Nanobody design against staphylococcal TRAP

TRAP is a signal transduction protein from Staphylococcus, and the chain used here may be just one domain of it. The binding site spans helices, strands and a loop, and it mixes hydrophobic, polar and charged side chains.

Target sequence: MITINAIMKVNPAQRENYLELVKPLVEGANNEPGSLFYQHFEQTNEPNTFAFIERYEDEAAVEAHNNSAHFQQFFKEVSQYLVEKPEIKVLQDKA

Starting nanobody sequence: QLQLQESGPGLVKPSETLSLTCTVSGGSITSHVYYWGWIRQPPGKGLEWIGHIDFAGFAEYEPSLENRVTISVDTSKNQFSLKLSSVTAADTAVYYCARYDLIRRAYHRGQGTLVTVSS

Predicted structure:
């Protein structure tokens, strides 16, 4: 099992555009066979700071997600909405 | 099978810009779990990290090079690039493009290309 946490800090002026971009990503990711958990959260005390919490069966499932149309569209467009580098943390369970 | 191939001029004049391209095959550049970067090895020295870029277009660079280096991605060509401005003889090295895999916490390097700064 692979867990990915992504922290996204969004330009307040782009909040609505970012959230519209996220909707099809979350929906598509939750329809992937190897996606075990995929949710998007906002920090309650810091508006426009968001987290993705993602869990996948294995590396093949992560690769399938990265190749999906919904991730490709998100990848293509998200940078214009961010104010700093996303923080990505990856945890992998050993067999 | 993932392959990374460096291309660009092997000879650069002092004060000019070193420009290299890495072509990625056997895999897509599009991923939030990979960083795309450059490493170099000057003659008779160890490997030196130059920098990398993430999926959202944010780059990190070696502090001593930060003012002279740019890394960029072209997803339509499945490529990423290095530009190092104002080169001197000290920039003569074998340059490697590399993928950092956040899952395996490991680099995958290309074959390397020698760049000589003539002085």
């Amino acid at each position: 099992m692979i867990t990915i946490n992504a922290i996204m800090k969004v330009n307040p002026a782009q909040r609505e555009n970012y959230l519209e971009l996220v909707k099809p990503l979350v929906e598509g990711a939750n329809n992937e066979p190897g996606s075990l958990f995929y949710q998007h959260f906002e920090q309650t005390n810091e508006p426009n700071t968001f987290a993705f919490i993602e869990r996948y069966e294995d590396e093949a499932a992560v690769e399938a997600h990265n190749n999906s149309a919904h991730f490709q569209q998100f990848f293509k467009e998200v940078s214009q909405y961010l104010v700093e580098k996303p923080e990505i943390k990856v945890l992998q369970d050993k067999a | 099978q993932l392959q990374l191939q460096e291309s660009g001029p092997g000879l650069v004049k002092p004060s000019e810009t070193l420009s290299l391209t890495c072509t990625v095959s056997g895999g897509s550049i599009t991923s939030h779990v990979y960083y795309w970067g450059w490493i170099r090895q000057p003659p008779g020295k160890g490997l030196e990290w130059i920098g990398h870029i993430d999926f959202a277009g944010f780059a990190e660079y070696e502090p001593s090079l930060e003012n002279r280096v740019t890394i960029s991605v072209d997803t339509s060509k499945n490529q990423f690039s290095l530009k190092l401005s104002s080169v001197t003889a000290a920039d003569t090295a074998v340059y490697y493009c590399a993928r950092y895999d956040l899952i395996r916490r490991a680099y995958h390097r290309g074959q390397g290309t020698l760049v000589t700064v003539s002085s």

All structures and binding outcomes here are computed predictions, not laboratory measurements. Numbering runs sequentially along each chain and follows no antibody scheme.

At the start, the binder's CDR1 loop lies against target I4, V62 and helical residues from N66 to F75. CDR2 meets target F75 and the stretch from L82 to I88, while CDR3 sits around target E59 and V90. Each step modifies the current lead, the best design so far, and its changes are kept only if predicted binding improves.

We begin with F55Y+I103L, and the binder ends up with about the same predicted binding as before. In CDR2, Y55 keeps the phenylalanine's contacts with target F75, P86 and I88 and adds F71. In CDR3, L103 stays on target E59 and V90 but trades I2 and V62 for L91 and Q92. Both changes preserve the general character of the side chain, which may be why the pair is tolerated.

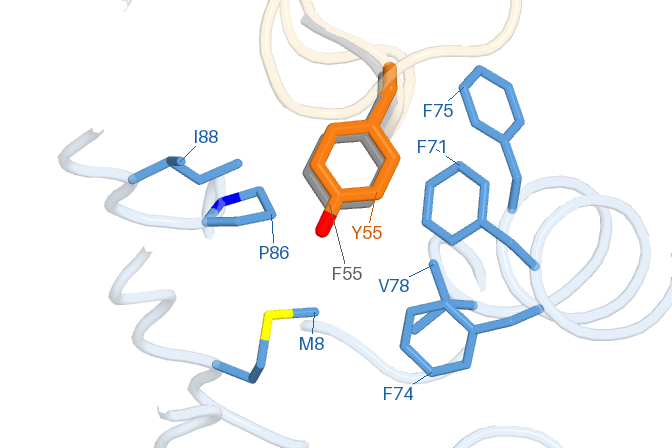
F55Y, with the old side chain in gray, the new one in orange and target residues including F71, F75, P86 and I88 in blue. In every panel, a dashed line is a polar contact in that particular model; the description keeps to bonds found in a majority of the models.

If Y35V+F55W is introduced, binding is expected to stay about the same. Binder W55 keeps the old contacts and spreads onto target M8, F74 and V78. In CDR1, Y35 only grazes target K85 and I88, and valine makes no lasting contact. Either the larger ring adds little or the valine offsets it, and a paired change cannot tell us which.

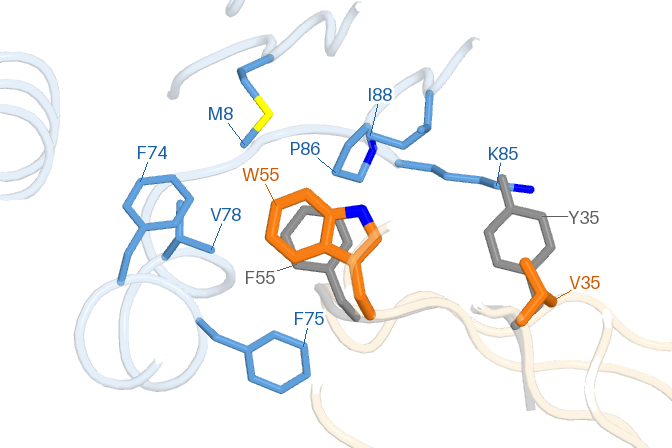
Y35V+F55W beside target M8, F74, F75, V78, K85, P86 and I88.

In the model, L102Y renders the binder less sticky toward the target. This CDR3 leucine rests on target strand residues I88 and V90, whereas tyrosine touches only V90, and neighbouring binder I103 leaves target V62. A branched aliphatic side chain probably fits here better than a long, flat ring.

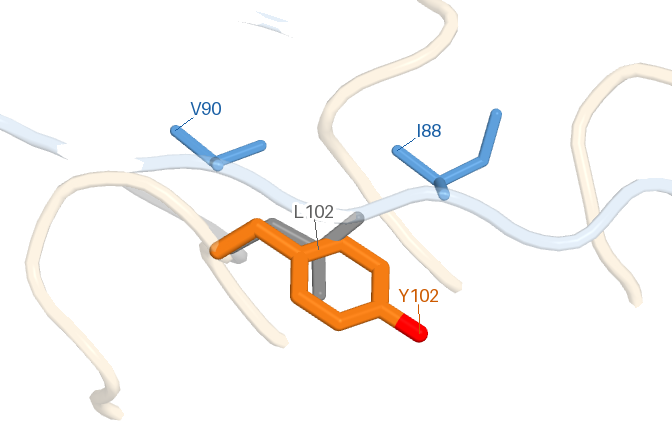
L102Y with target I88 and V90.

Computationally, the binder carrying I103S+R104N compares unfavorably with the current lead. Of the isoleucine's target partners, I2, E59, V62 and V90, serine retains only V90. Neutral asparagine cannot replace the salt bridge from binder R104 to target E59. CDR3 loses packing and a charge pair together, and either could be responsible.

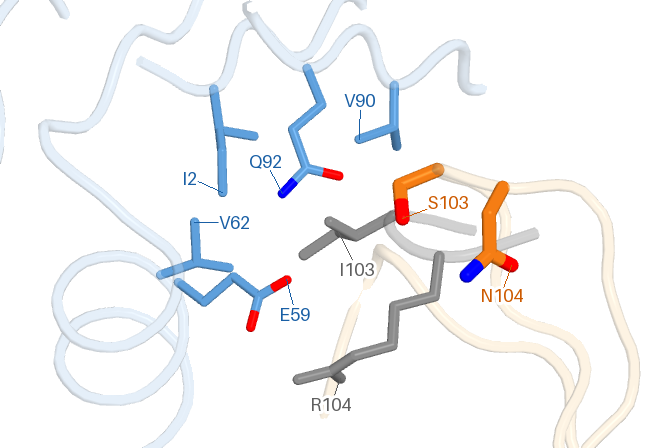
I103S+R104N near target I2, E59, V62, V90 and Q92.

Carrying E60D, the binder is predicted to bind like the current lead. The CDR2 glutamate both lies against target K85 and forms a salt bridge with it. The shorter aspartate keeps only the bridge, which suggests that the extra packing matters little.

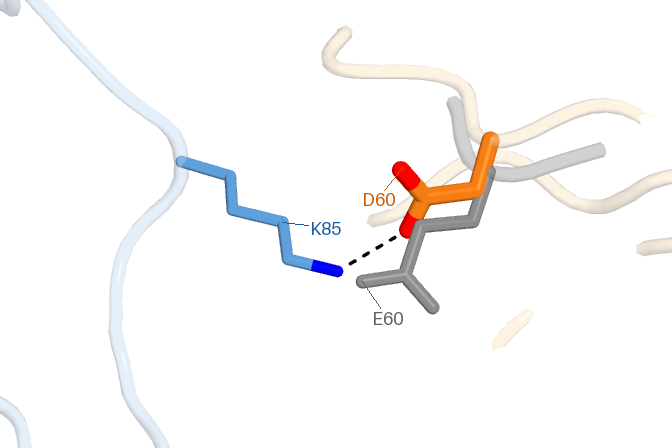
E60D beside target K85.

With I103V, the binder ends up binding worse in the prediction. Valine still meets target E59 and V90 but no longer reaches I2 or V62. Leucine, tolerated alongside F55Y, also gives up those contacts but finds others. The likely requirement is enough hydrophobic reach, whichever neighbours it serves.

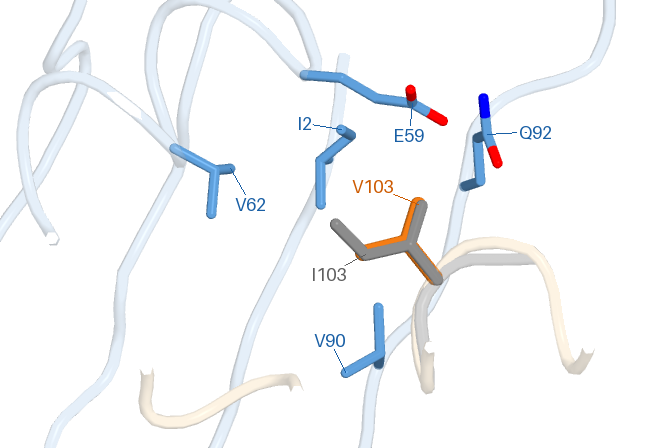
I103V among target I2, E59, V62, V90 and Q92.

If we introduce F55T+R104G, predicted binding weakens. Binder T55 only brushes target F75, where the ring also covered P86 and I88. Glycine removes the salt bridge to target E59, and binder V33 slips off target I4. Both changes strip away interactions, so we cannot divide the cost between them.

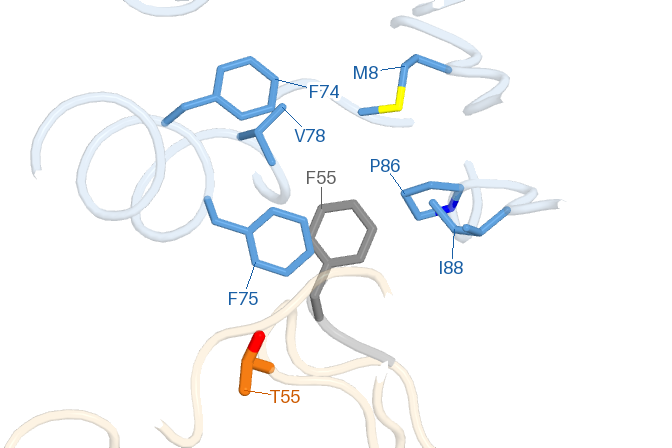
F55T with target residues including F75, P86 and I88.

The step Y35W+F58E renders the modelled binder far less sticky. In CDR2, F58 lies along the target loop at L82, E84, K85 and P86, while glutamate touches only K85. Binder W35 has no stable contact, binder E60 loses target K85, and binder L102 loses target I88. New contacts, including a hydrogen bond from binder Y34 to target E63, do not compensate. Replacing a ring with a negative charge near target E84 is a plausible cause, although the bulky tryptophan may contribute.

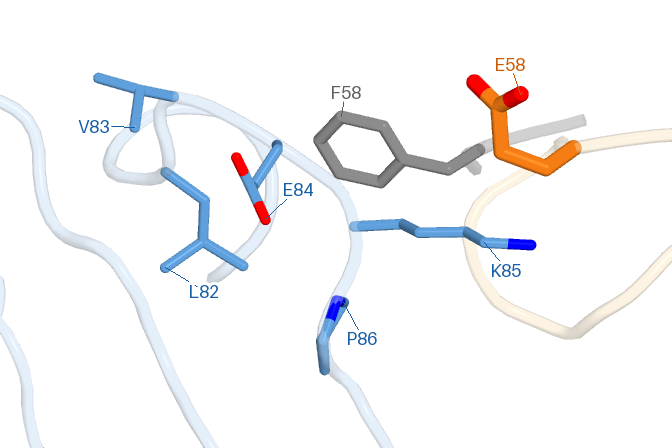
F58E against target L82, V83, E84, K85 and P86.

Computationally, the binder with F58Y performs comparably to the current lead. Tyrosine stays on target E84, K85 and P86, gives up L82, and forms a hydrogen bond to the E84 backbone. This fits the idea that the loop suits an aromatic ring, and it shows that a new hydrogen bond need not bring a gain.

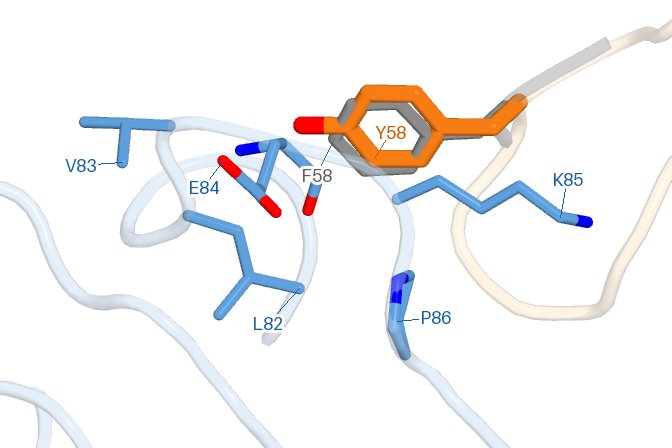
F58Y beside the target stretch from L82 to P86.

Carrying T30I, the binder is predicted to bind better, and it replaces the starting design as the current lead. In CDR1, threonine touches target Q72 and F75, and isoleucine reaches F71 as well. Exchanging a hydroxyl for more hydrocarbon probably suits these aromatic helix residues. Binder I103 loses target V62, so that contact appears dispensable.

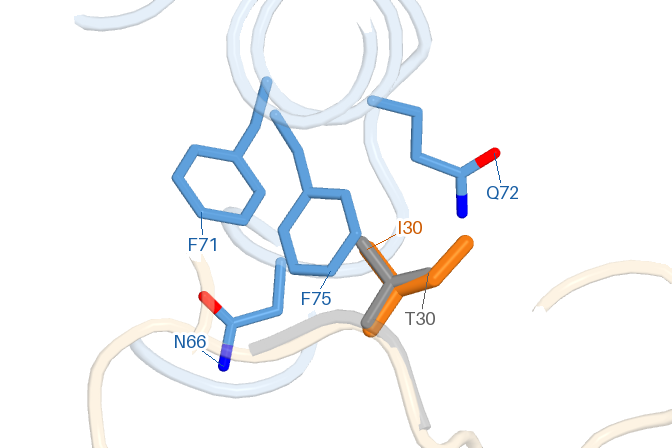
T30I with target N66, F71, Q72 and F75.

As for W36L, predicted binding ends up about where it was. Neither side chain at this binder position holds a target contact. Small shifts occur elsewhere: binder F55 gains target M8, for example, while binder H32 and H52 lose hydrogen bonds to target N66 and K85, respectively. They bring no clear net effect, and the tryptophan stays.

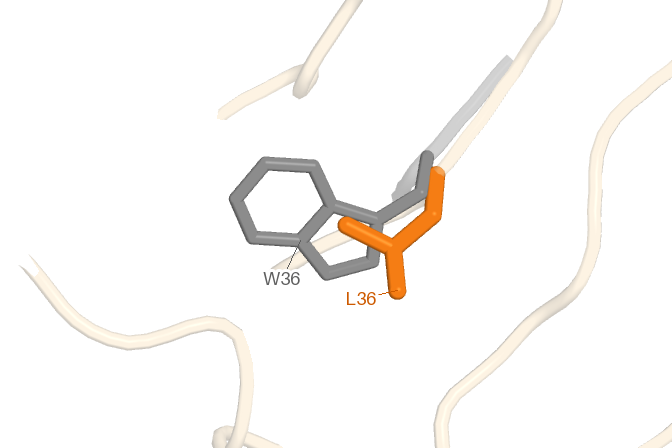
W36L, with no target residue near enough to be drawn.

If F55L is introduced, binding is expected to weaken. Binder L55 holds target F75 but loses P86 and I88, and binder H52 and E60 lose contacts with target K85. Phenylalanine, tyrosine and tryptophan all span from target F75 to P86 and I88, so leaving the latter pair less covered is the likely cost.

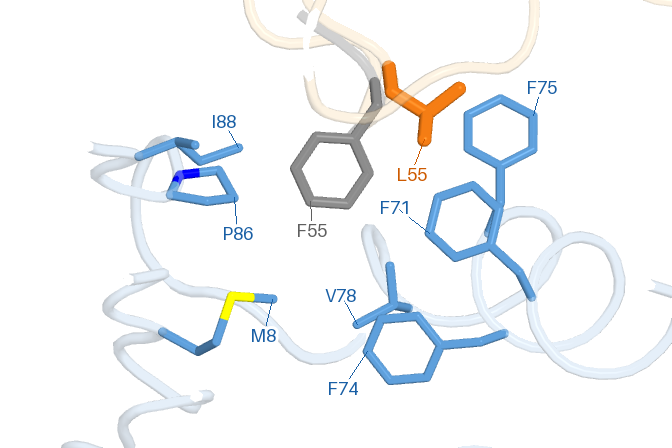
F55L among target residues including F71, F75, P86 and I88.

In the model, S31V makes the binder less sticky. The CDR1 serine forms a hydrogen bond with target N66, whereas valine merely rests against it. Binder H32 gains a backbone hydrogen bond to that asparagine, and binder V33 leaves target V62. A small polar side chain seems the better partner for the target's amide.

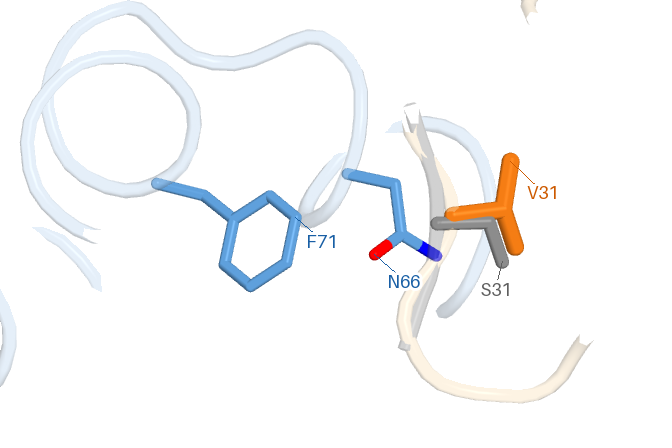
S31V beside target N66 and F71.

Computationally, the binder carrying Y34N+G57N compares favorably with the current lead, and both changes join T30I. Binder position 34 has no lasting target contact before or after. In CDR2, N57 just grazes target S79, where glycine had no contact, and binder D54 loses its packing against target K85. These contacts do not explain the gain, and neither change can be credited alone.

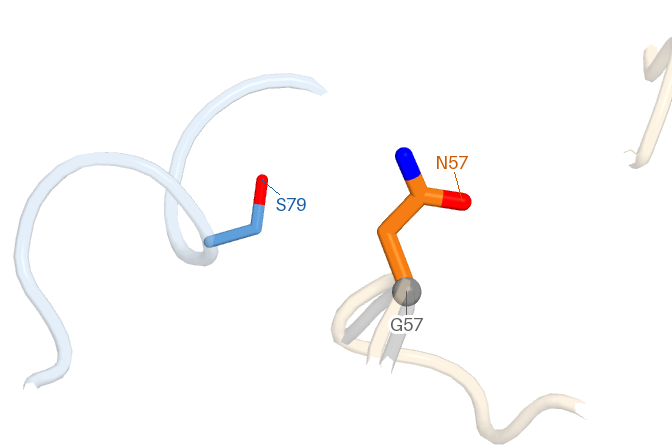
G57N near target S79.

Carrying I30V+E60D, the binder is expected to bind like the current lead, so neither change is kept. Binder V30 meets the same target residues as isoleucine, F71, Q72 and F75. Binder D60 preserves the salt bridge to target K85 and also lies against it. With the chemistry conserved, shorter side chains appear adequate at both positions.

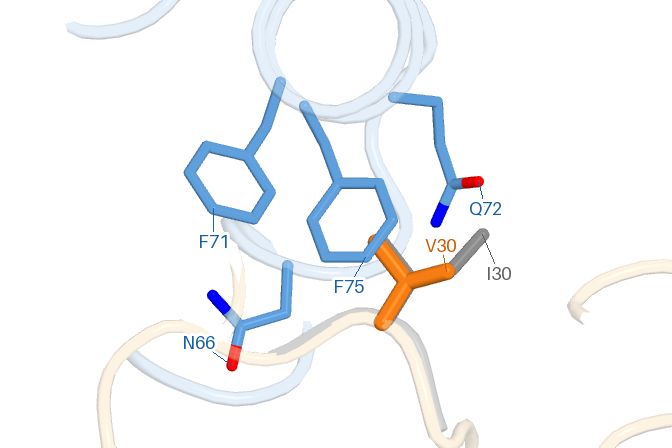
I30V with target N66, F71, Q72 and F75.

With D54Y+F55M, the binder ends up with better predicted binding and becomes the current lead. Binder D54 scarcely reaches target K85 and P86, but tyrosine settles against both and against I88. Binder M55 keeps target F75 while giving up M8, P86 and I88. That resembles the loss with F55L, except that a neighbouring ring now covers target P86 and I88, which may explain the different outcome.

The surroundings adjust too. Binder H32 gains target I88, binder Y35 forms a hydrogen bond with target K85, and binder A56 moves from target P86 to F75. The salt bridge from binder E60 disappears, as does the contact of binder framework residue T75 with target F75. Neither change is tested alone, so the gain belongs to the pair.

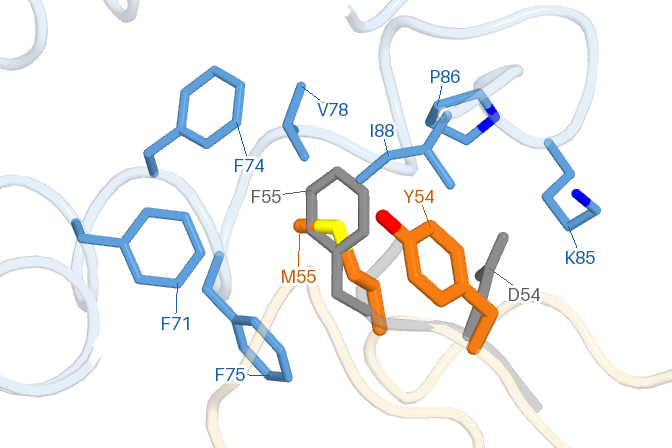
D54Y+F55M against target residues including F75, K85, P86 and I88.

The change R104K leaves the modelled binder no more or less sticky. Lysine maintains the salt bridge to target E59, and binder I103 regains target V62. Either positive side chain seems to serve, and the current lead keeps its arginine.

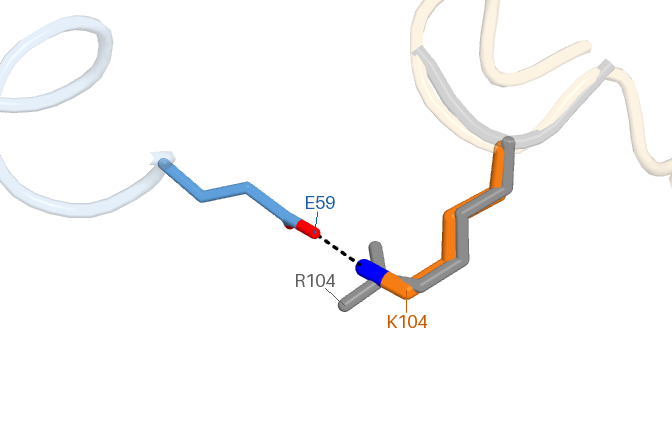
R104K beside target E59.

Computationally, the binder carrying I30N binds far worse than the current lead. Asparagine forms hydrogen bonds to target Q72 through both side chain and backbone and still touches Q72 and F75, but it loses F71. Isoleucine and valine reach that ring, while the less favored threonine and asparagine do not. The new hydrogen bonds probably cannot repay the cost of placing a polar amide against an aromatic surface.

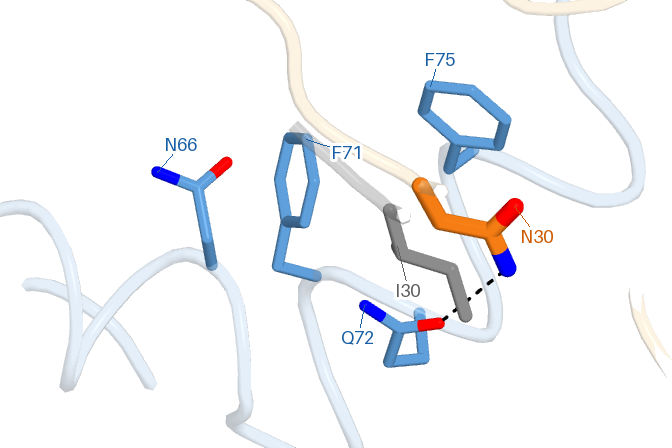
I30N with target N66, F71, Q72 and F75.

The best design overall carries T30I+Y34N+D54Y+F55M+G57N. It is predicted to bind far better than the starting nanobody, and its interface is modelled with confidence.

Final nanobody sequence: QLQLQESGPGLVKPSETLSLTCTVSGGSIISHVNYWGWIRQPPGKGLEWIGHIYMANFAEYEPSLENRVTISVDTSKNQFSLKLSSVTAADTAVYYCARYDLIRRAYHRGQGTLVTVSS

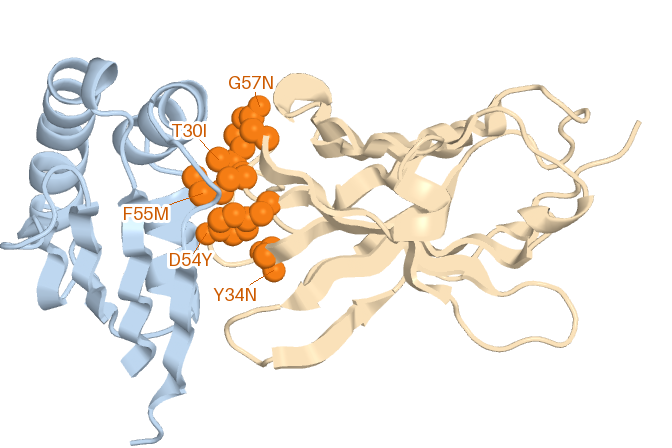
The whole final complex, with the target in pale blue, the binder in pale orange and the side chains that differ from the start as orange spheres.

For this target, the predictions favor hydrophobic cover of F71, F75, P86 and I88. Binder position 30 does best with isoleucine or valine against target F71 and F75. In CDR2, an aromatic ring is favored over target P86 and I88, supplied by binder position 55 or, better here, by Y54 paired with M55. Binder position 58 suits phenylalanine or tyrosine along the target loop. In CDR3, the predictions favor leucine at 102 and an aliphatic side chain of isoleucine's size at 103, both against target V90.

Around this packing, the favored design keeps binder S31 on target N66, a positive charge at binder 104 opposite target E59, and the binder pair N34 and N57, the latter now hydrogen bonded to target S79. Binder H32, V33 and R105 also contact the target, but no step tests them. The predictions argue against asparagine at binder position 30, valine at 31, tyrosine at 102, a smaller side chain at 103, and removing the ring at 55 without a replacement nearby. An acid at 58 and loss of the charge at 104 also look unfavorable, though that evidence comes only from paired changes.